The target is an HD-GYP domain-containing protein from Colwelliaceae.

Target sequence: MACPKEYSSFNAGQVSINGIIMIKTSVYNLAIGMHVSKLDRDWLSTSFFRHSFLINNETQLKRLRAECLFVFIDNDKCKTKLLSPIQPTPTESIQSAGIKVKQTKKLLIKFFSQLKQGVKVDTKLLISSINTLSRDVFNDTTTYLYLVKLKEKDDSLSEKSMNVFIFYLAFAKHIGVKKTVLLEIGTAAILHDIGMISAPEELFKSAFLNKDERKFITNHTNVGIEILAHEKIFSNLTIKIIKSHHENVDGSGYPDGLSGRDISVYARMLNITCMYEALTRDRIYRKAISPIEAVNTLVRNINTKLDARLTLKFVEMLGLYPIGSTVYLNNGHLVQIISFNDKAGFCVIPYETATTKSLKAILVQAEDIDKIAGINSCFTEVS

Starting minibinder sequence: SDEEKLIEALKNLGEDSVEIIVEILQLIRRIFKRRGLKISDEDWHFIIFFLLKKQKIFQEERKKQ

Predicted starting complex, target first:
């Protein structure tokens, strides 16, 4: 039998009543030709005359979606068969990804600590972990992108590095970067700010930089390159990407003032990725901006800081409703996007409930989404 | 005029098009600023994706021929 996958047929909502199997089905998965055998509430509290009926028209679908969250389908009475489950609940995949990320992050923290203390470093275990995790992220970008949203807020260098690493490899997958360079570019992403390991913590706590702080920041790529060259095990491609990831396509960047295509494509990709991560990460002095606001900021920087084609490809990767966004459905419910598949649609969870661990994802389509909710409409701003 | 440039850029959207998308976005921003009109972040988001989708459809149609 085929290996079990997160795509497997799962029907946690099946109910047997008088020997009849009924399938608990989100109202957003209903179609004309399906037979509703039971509503999620007393039918007397709805506009329907019966608790059991065949869906014959769009008006009935709209009323079901307006008044109910789920119904029970008798698949044997349907004229249109209920398809297999479209998207697995990502909870187990997220937990597994979280363990893998934590393992690599621990090795990264140890590596940074050893470098900071000036002791001899053993990089082989870290590089092996980066190699494995690079392949895992590249093969399952949706899960790792959502993990970035779920992880505990942590303003450390290692946390930023892991976030950039995940976004960067998702970006690499989207534009079709070959698997043969994954270790090199993944290493560049996770180590891109290695020159910041001796930065004072105050640097990360202020919105304003004095003259010495700005000088430290503009020199960190050179410091990082020296550290990596001393270790002698990092590829020239990795070093080149890190050196140039602050170069701007208009030539205003550093360290060399490169412009346009003189900047490695991988460095131009990393510049975009770093900007997006910085905009969407919570900081002590500033809340993250929404993915939508971040996209608008990226687009405003096209042909000054950012490559136009690569930026539009990054935006395309994020999608119309990026993972981690909150949206209103047509029935007024506020939900969070947790995954997207072109064929299956959007997996969402209700945003307003206190515990996401106990909630099951609901599958919706783009036409079920009314509008994007801003960060300011989220209850997290109350705190 | 910016309006005339926008119309011409829209006619060219399906071709060598990354620079055309950038030009269209810049023109829309300039026209709205000059007219004292504001574009919300949500509207910008949908405009960006509309242009990306339109370009993709046109390029796919050309490849079929």
């Amino acid at each position: 039998m085929a290996c079990p996958k997160e795509y497997s047929s799962f029907n946690a909502g099946q109910v047997s009543i008088n020997g009849i199997i009924m399938i608990k089905t989100s109202v957003y998965n209903l179609a004309i030709g399906m037979h509703v055998s039971k509503l999620d509430r007393d039918w007397l509290s709805t506009s329907f005359f019966r608790h059991s009926f065949l869906i014959n028209n769009e008006t009935q679908l709209k009323r079901l979606r307006a008044e109910c969250l789920f119904v029970f389908i008798d698949n044997d009475k349907c004229k249109t068969k209920l398809l297999s489950p479209i998207q697995p609940t990502p909870t187990e995949s997220i937990q597994s990804a979280g363990i893998k990320v934590k393992q690599t992050k621990k090795l990264l923290i140890k590596f940074f600590s050893q470098l900071k203390q000036g002791v001899k470093v053993d990089t082989k275990l870290l590089i092996s972990s980066i190699n494995t995790l690079s392949r895992d992220v590249f093969n399952d970008t949706t899960t790792y992108l959502y993990l970035v949203k779920l992880k505990e807020k942590d303003d450390s260098l290692s946390e930023k590095s892991m976030n950039v690493f995940i976004f960067y490899l998702a970006f690499a997958k989207h534009i079709g970067v070959k698997k043969t360079v994954l270790l090199e570019i993944g290493t560049a992403a996770i180590l891109h700010d290695i020159g910041m390991i001796s930065a004072p913590e105050e640097l990360f706590k202020s919105a304003f930089l004095n003259k010495d702080e700005r000088k430290f920041i503009t020199n960190h790529t050179n410091v990082g390159i020296e550290i990596l060259a001393h270790e002698k095990i990092f590829s020239n491609l990795t070093i080149k990407i890190i050196k140039s990831h602050h170069e701007n396509v208009d030539g205003s960047g550093y360290p060399d003032g490169l412009s346009g295509r003189d900047i490695s494509v991988y460095a131009r990709m990393l510049n975009i990725t770093c900007m997006y991560e910085a905009l969407t990460r919570d900081r002590i002095y500033r809340k993250a901006i929404s993915p939508i606001e971040a996209v608008n900021t990226l687009v405003r920087n096209i042909n000054t800081k950012l490559d136009a084609r690569l930026t539009l490809k990054f935006v395309e990767m994020l999608g119309l409703y990026p993972i981690g966004s909150t949206v209103y459905l047509n029935n007024g419910h506020l939900v969070q996007i947790i995954s997207f598949n072109d064929k299956a649609g959007f997996c969402v969870i209700p945003y307003e409930t206190a515990t996401t661990k106990s909630l099951k994802a609901i599958l919706v389509q783009a036409e079920d989404i009314d509008k994007i909710a801003g960060i300011n409409s989220c209850f997290t701003e109350v705190s | 005029s910016d309006e005339e440039k926008l119309i011409e850029a829209l006619k060219n959207l399906g071709e060598d098009s990354v620079e055309i998308i950038v030009e269209i976005l810049q023109l829309i921003r300039r026209i709205f600023k000059r007219r004292g009109l504001k574009i919300s972040d949500e509207d910008w988001h949908f405009i960006i994706f509309f242009l990306l989708k339109k370009q993709k459809i046109f390029q796919e149609e050309r490849k079929k021929q």

The structures and binding effects described here are model predictions, and experiments could show something different.

## Variant 1: positions 41, 42 and 52

The binder mutations Asp41Asn/Glu42Arg/Leu52Phe are predicted to weaken binding, so the starting design remains the reference. All three sit on the binder's third helix. Asn41 removes a negative charge near the target's Glu293 and keeps a hydrogen bond to its Asn296, but loses the backbone hydrogen bond to that residue. Arg42, like the glutamate before it, only grazes the target.

Phe52 rests against the target's Leu312, Val315 and Glu316, where leucine made little contact. Meanwhile, the binder's Val18 loses the target's Ala308, and its Ile48 loses Val299. The larger ring may push neighbouring contacts apart, though no single mutation can be blamed.

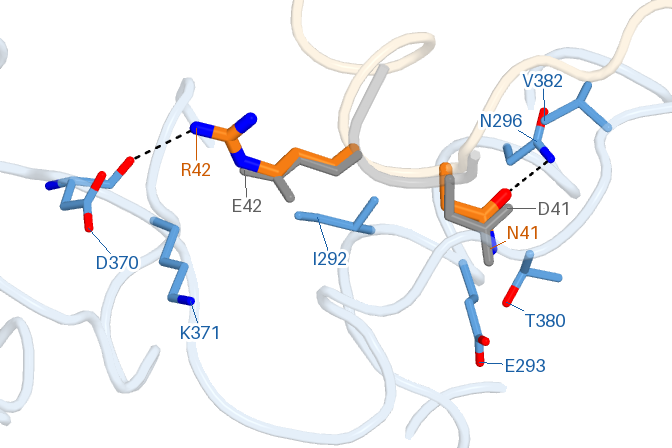
Asp41Asn/Glu42Arg near the target's Ile292, Glu293, Asn296 and Lys371, with old side chains in gray, new ones in orange and target residues in blue. Dashes in these pictures mark polar contacts in a single prediction; the text follows the consensus of the predictions, so the two can differ.

## Variant 2: position 52

Leu52Glu makes the design far less likely to bind, by the model, and is dropped. The original leucine lies lightly against the target's Leu312 and Val315, while the glutamate variant has no reliable bound arrangement. A carboxylate here would face hydrophobic side chains and sit near the target's Glu316, so the cost of burying a charge and repulsion are both plausible causes.

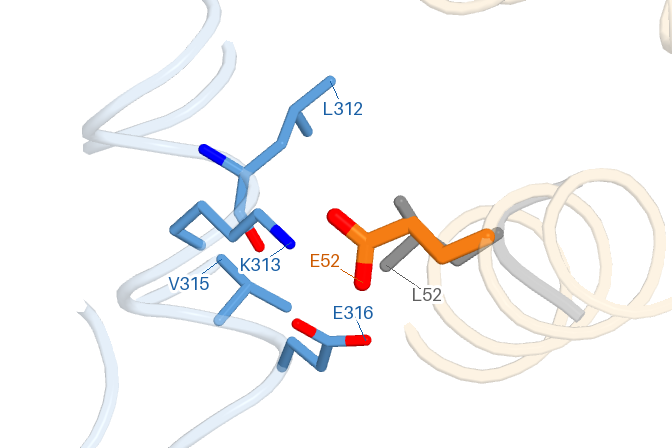
Leu52Glu with the target's Leu312, Lys313, Val315 and Glu316.

## Variant 3: positions 29, 41, 45 and 56

With Arg29Met/Asp41Ser/His45Asn/Lys56Leu, computed binding goes down and the reference stands. The model cannot place this binder with confidence, so only the old contacts offer clues.

Met29, on the second helix, removes a positive charge close to the target's Arg300, and Lys56 has no stable contact to lose. However, Asp41 hydrogen-bonds to the target's Asn296, and His45 lies against its Ile292 and Leu320 while bonding to the Leu320 backbone. The smaller serine and asparagine may fail to maintain those interactions.

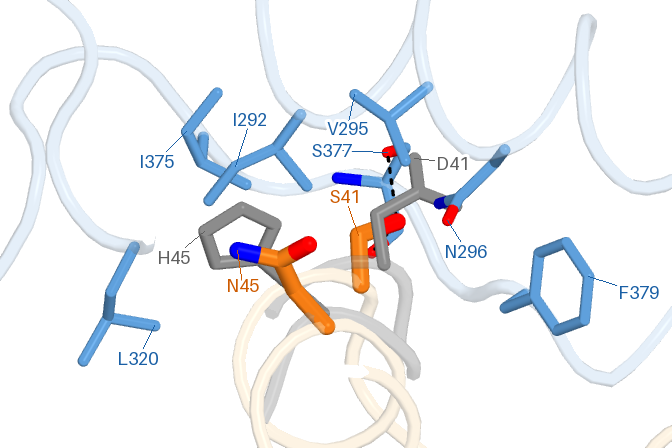
Asp41Ser/His45Asn with target residues including Ile292, Val295, Asn296 and Leu320.

## Variant 4: position 46

Phe46Tyr is predicted to be advantageous and becomes the reference. On the third helix, phenylalanine only brushes the target's Leu320. Tyrosine settles against both Leu320 and Ile372 and hydrogen-bonds to the backbone of Ile372, which lies in a target strand. The binder's Glu42 and His45 also gain contact with Ile372.

Because the hydroxyl is the only chemical difference, the improvement can be assigned to it. It probably gives the ring a polar anchor and draws this part of the helix toward the strand.

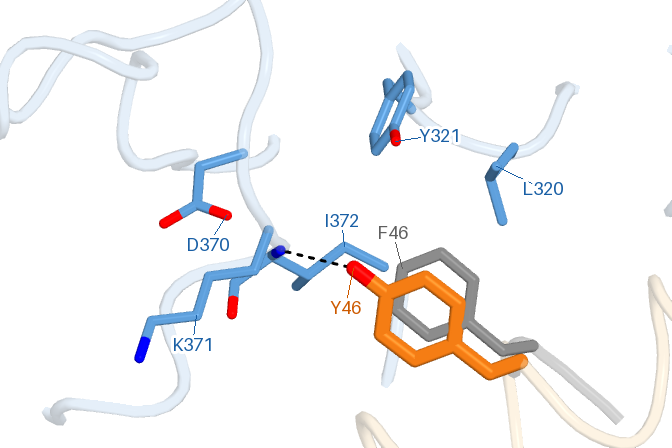
Phe46Tyr beside the target's Leu320, Tyr321, Lys371 and Ile372.

## Variant 5: positions 44, 49, 58 and 64

Trp44Tyr/Phe49Tyr/Phe58Arg/Lys64Leu is predicted to be tolerated, with no clear gain, and is not carried forward. Tyr44 sits against the target's Asn296, which tryptophan hardly reaches in the reference. Tyr49 keeps the target's Gly319 and Leu320 but gives up phenylalanine's contacts with Val315 and Glu316. The gain and loss may offset each other. Positions 58 and 64, farther along the third helix, make no lasting target contact before or after.

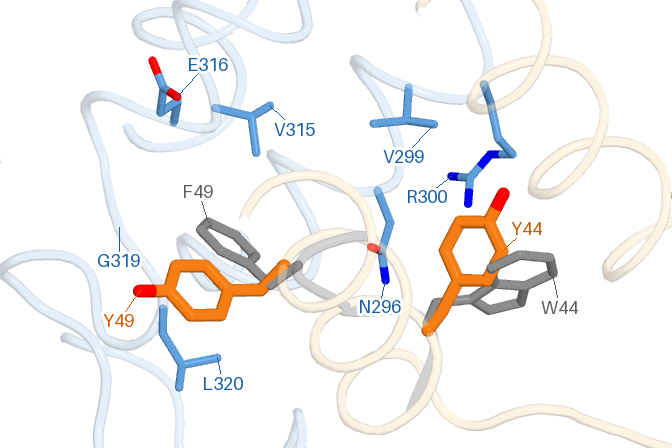
Trp44Tyr/Phe49Tyr with target residues including Asn296, Val315, Gly319 and Leu320.

## Variant 6: positions 18, 45 and 49

The Val18Pro/His45Tyr/Phe49His variant is predicted to bind more tightly and takes over as the reference. Tyr45 retains histidine's contacts with the target's Ile292, Val295, Leu320 and Ile372. It also keeps the hydrogen bond to the Leu320 backbone and adds one to the Gly319 backbone. Tyrosine seems well suited to a site where hydrophobic side chains border an accessible loop backbone. His49 stays on the target's Val315, Gly319 and Leu320 but leaves Glu316.

Pro18 touches the target's Ala308 and Arg309, as valine does. Proline often fits the start of a helix, and here it may help position the preceding loop, where the binder's Asp16 gains a salt bridge and a backbone hydrogen bond with Arg309. The binder's Asp41 loses a hydrogen bond and Glu42 leaves the target's Ile372, so the result is a net gain belonging to the whole set.

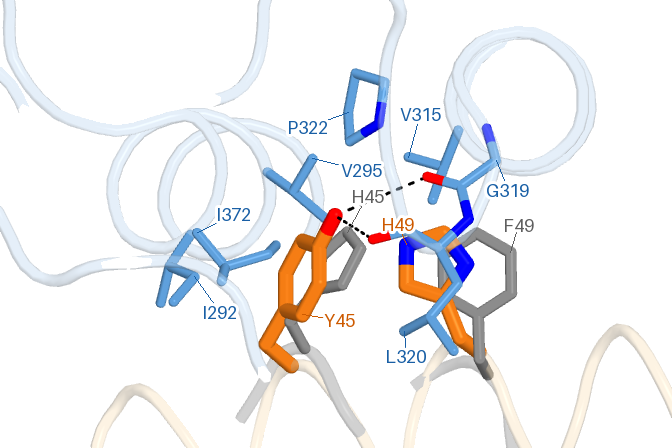
His45Tyr/Phe49His with target residues including Ile292, Val295, Val315, Gly319 and Leu320.

## Variant 7: positions 17, 18 and 46

Ser17Ala/Pro18Phe/Tyr46Lys is predicted to be severely damaging, and the reference is kept. Ala17 loses serine's faint contact with the target's Arg309. Phe18 leaves the target's Ala308 and extends toward Leu312 and Lys313, while the binder's Asp16 loses its backbone hydrogen bond to Arg309. Lys46 makes no stable contact where tyrosine rests on the target's Leu320. Disturbing the loop and removing the ring could both contribute.

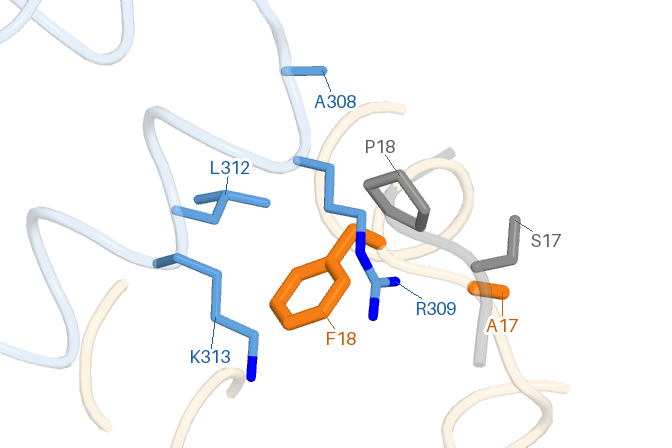
Ser17Ala/Pro18Phe near the target's Ala308, Arg309, Leu312 and Lys313.

## Variant 8: position 64

Lys64Ala leaves computed binding essentially unchanged and is not adopted. Neither side chain makes a steady target contact from this position near the binder's C-terminus, which probably explains the indifference.

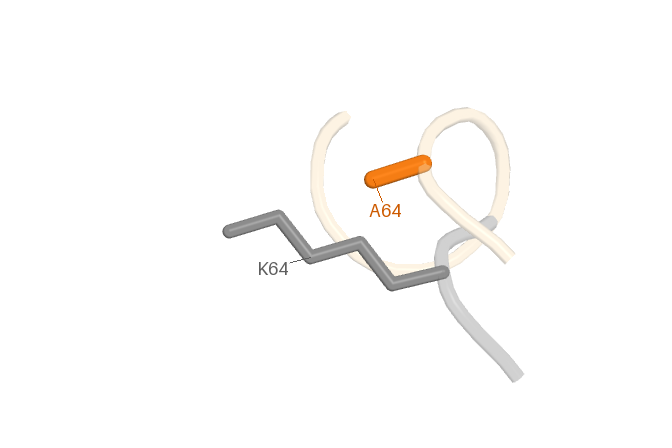
Lys64Ala, with no target residue near enough to be drawn.

## Variant 9: position 48

The Ile48Phe variant is predicted to bind more weakly, so isoleucine stays. From the third helix, Ile48 contacts the target's Val299, whereas phenylalanine also reaches Val295, Leu312 and Val315. The binder's Lys56 gains a salt bridge to the target's Glu316 as well.

Other contacts suffer: the binder's Trp44 leaves Asn296, His49 leaves Val315, and Asp16 loses its backbone hydrogen bond to Arg309. The ring appears too bulky for this spot, gaining its own contacts at the expense of the overall fit.

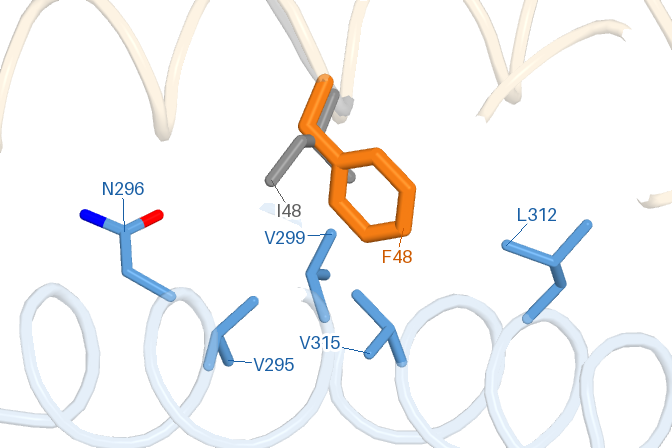
Ile48Phe among the target's Val295, Asn296, Val299, Leu312 and Val315.

## Variant 10: positions 17, 44, 52 and 61

Computed binding goes up with Ser17Asp/Trp44Tyr/Leu52Ile/Glu61Ile, which becomes the reference. The mutated residues keep much the same contacts. Asp17 still only skims the target's Arg309, Tyr44 lies on Asn296, Ile52 covers Leu312, Val315 and Glu316, and position 61 has no steady partner.

The differences appear elsewhere. The binder's Glu19 gains a hydrogen bond to the target's Asn303, and Lys56 forms a salt bridge with Glu316, although Arg29 comes close to the like-charged Arg300. A small shift in how the helices sit may be responsible, but the contacts do not reveal which mutation matters.

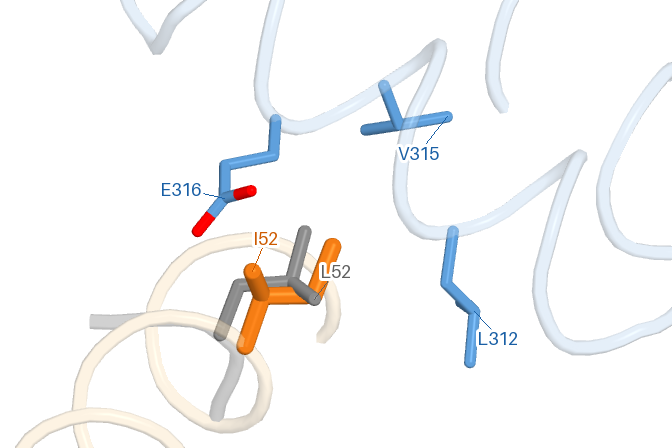
Leu52Ile against the target's Leu312, Val315 and Glu316.

## Variant 11: positions 19, 21, 45 and 46

By the model, Glu19Phe/Ile21Val/Tyr45Gln/Tyr46His is much less likely to bind, and it is discarded. No dependable complex emerges. Phe19 cannot supply glutamate's side-chain hydrogen bond to the target's Asn303, and Val21 shortens a side chain that rests on its Leu312. Gln45 and His46 replace the tyrosines on the target's Leu320 with smaller, more polar residues. Weakening both helices' contacts together probably explains the size of the drop.

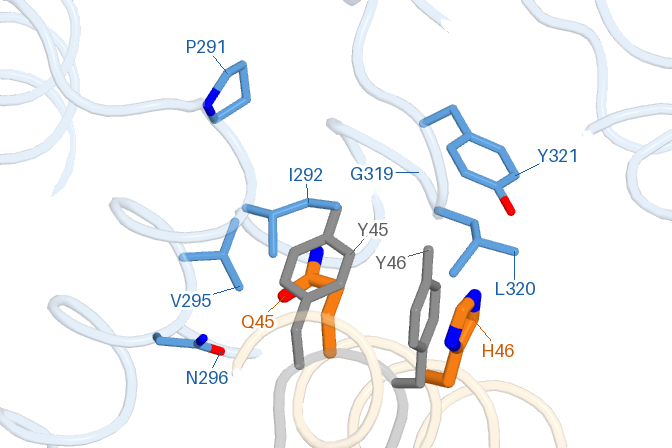
Tyr45Gln/Tyr46His near target residues including Ile292, Val295, Gly319 and Leu320.

## Variant 12: positions 18, 45, 49 and 52

Pro18Val/Tyr45His/His49Phe/Ile52Leu, which restores the starting residues at these positions, is predicted to bind far more weakly and is set aside. Val18, His45 and Phe49 each touch more of the target, adding Leu312, Pro322 and Glu316, respectively.

However, His45 lacks the hydrogen bond to the target's Gly319 backbone, and Leu52 loses Leu312 and Val315. The binder's Asp16 also loses its backbone hydrogen bond to Arg309, and the Lys56 salt bridge disappears. These particular interactions seem to count for more than the added surface contact.

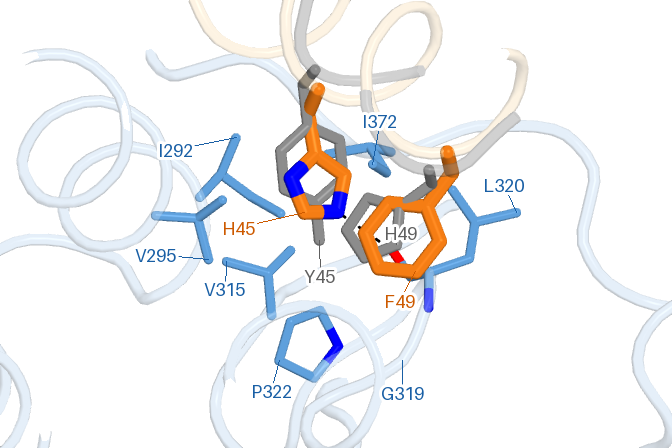
Tyr45His/His49Phe with target residues including Ile292, Val315, Gly319, Leu320 and Pro322.

## Variant 13: position 19

Glu19Gln is predicted to be neutral, and the reference keeps glutamate. Both side chains hydrogen-bond from the second helix to the target's Asn303, which suggests that this contact does not need a charge.

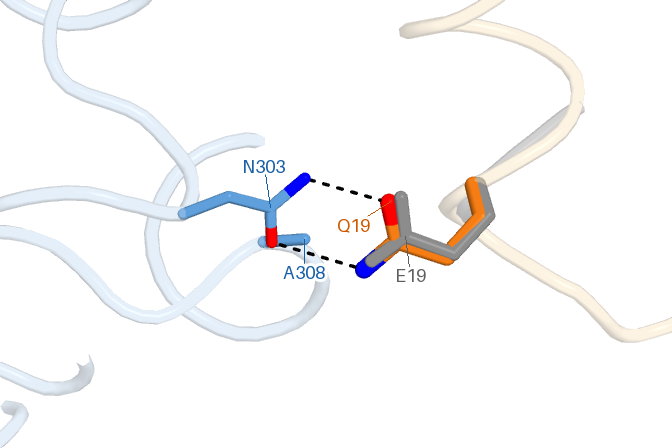
Glu19Gln beside the target's Asn303 and Ala308.

## What the predictions favor

The best design is variant 10, which is predicted to bind far better than the start and has a confidently modelled interface. It carries Ser17Asp/Val18Pro/Trp44Tyr/His45Tyr/Phe46Tyr/Phe49His/Leu52Ile/Glu61Ile.

Final sequence: SDEEKLIEALKNLGEDDPEIIVEILQLIRRIFKRRGLKISDEDYYYIIHFLIKKQKIFQEIRKKQ

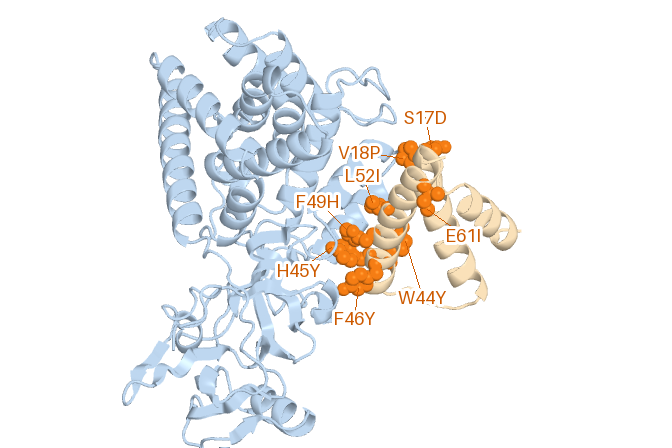
The final complex, with the target in pale blue, the binder in pale orange and side chains that differ from the start as orange spheres.

Around the target's Gly319 and Leu320, the predictions favor rings that can also hydrogen-bond: tyrosine at binder positions 45 and 46, with histidine at 49. Only Tyr46 shows its benefit in isolation, and its hydrogen bond to the target's Ile372 does not persist in the final model. Against the target's Val299, Leu312 and Val315, the preference is for medium-sized aliphatic residues, as in the binder's Ile21, Ile48 and Ile52. The binder's Val22 adds a similar contact with Ile302.

Polar partners complete the modelled interface. The binder's Asp16, near Pro18, pairs with the target's Arg309, and glutamate or glutamine at 19 reaches Asn303. The binder's Asp41 engages Asn296 and Arg300, Tyr44 rests on Asn296, and Lys56 pairs with Glu316.

The clearest things to avoid, by the model, are a negative charge at binder position 52 and a bulky ring at 48. Phenylalanine at 18 or 52 and non-tyrosine polar replacements at 45 or 46 also accompany predicted losses, though only alongside other mutations.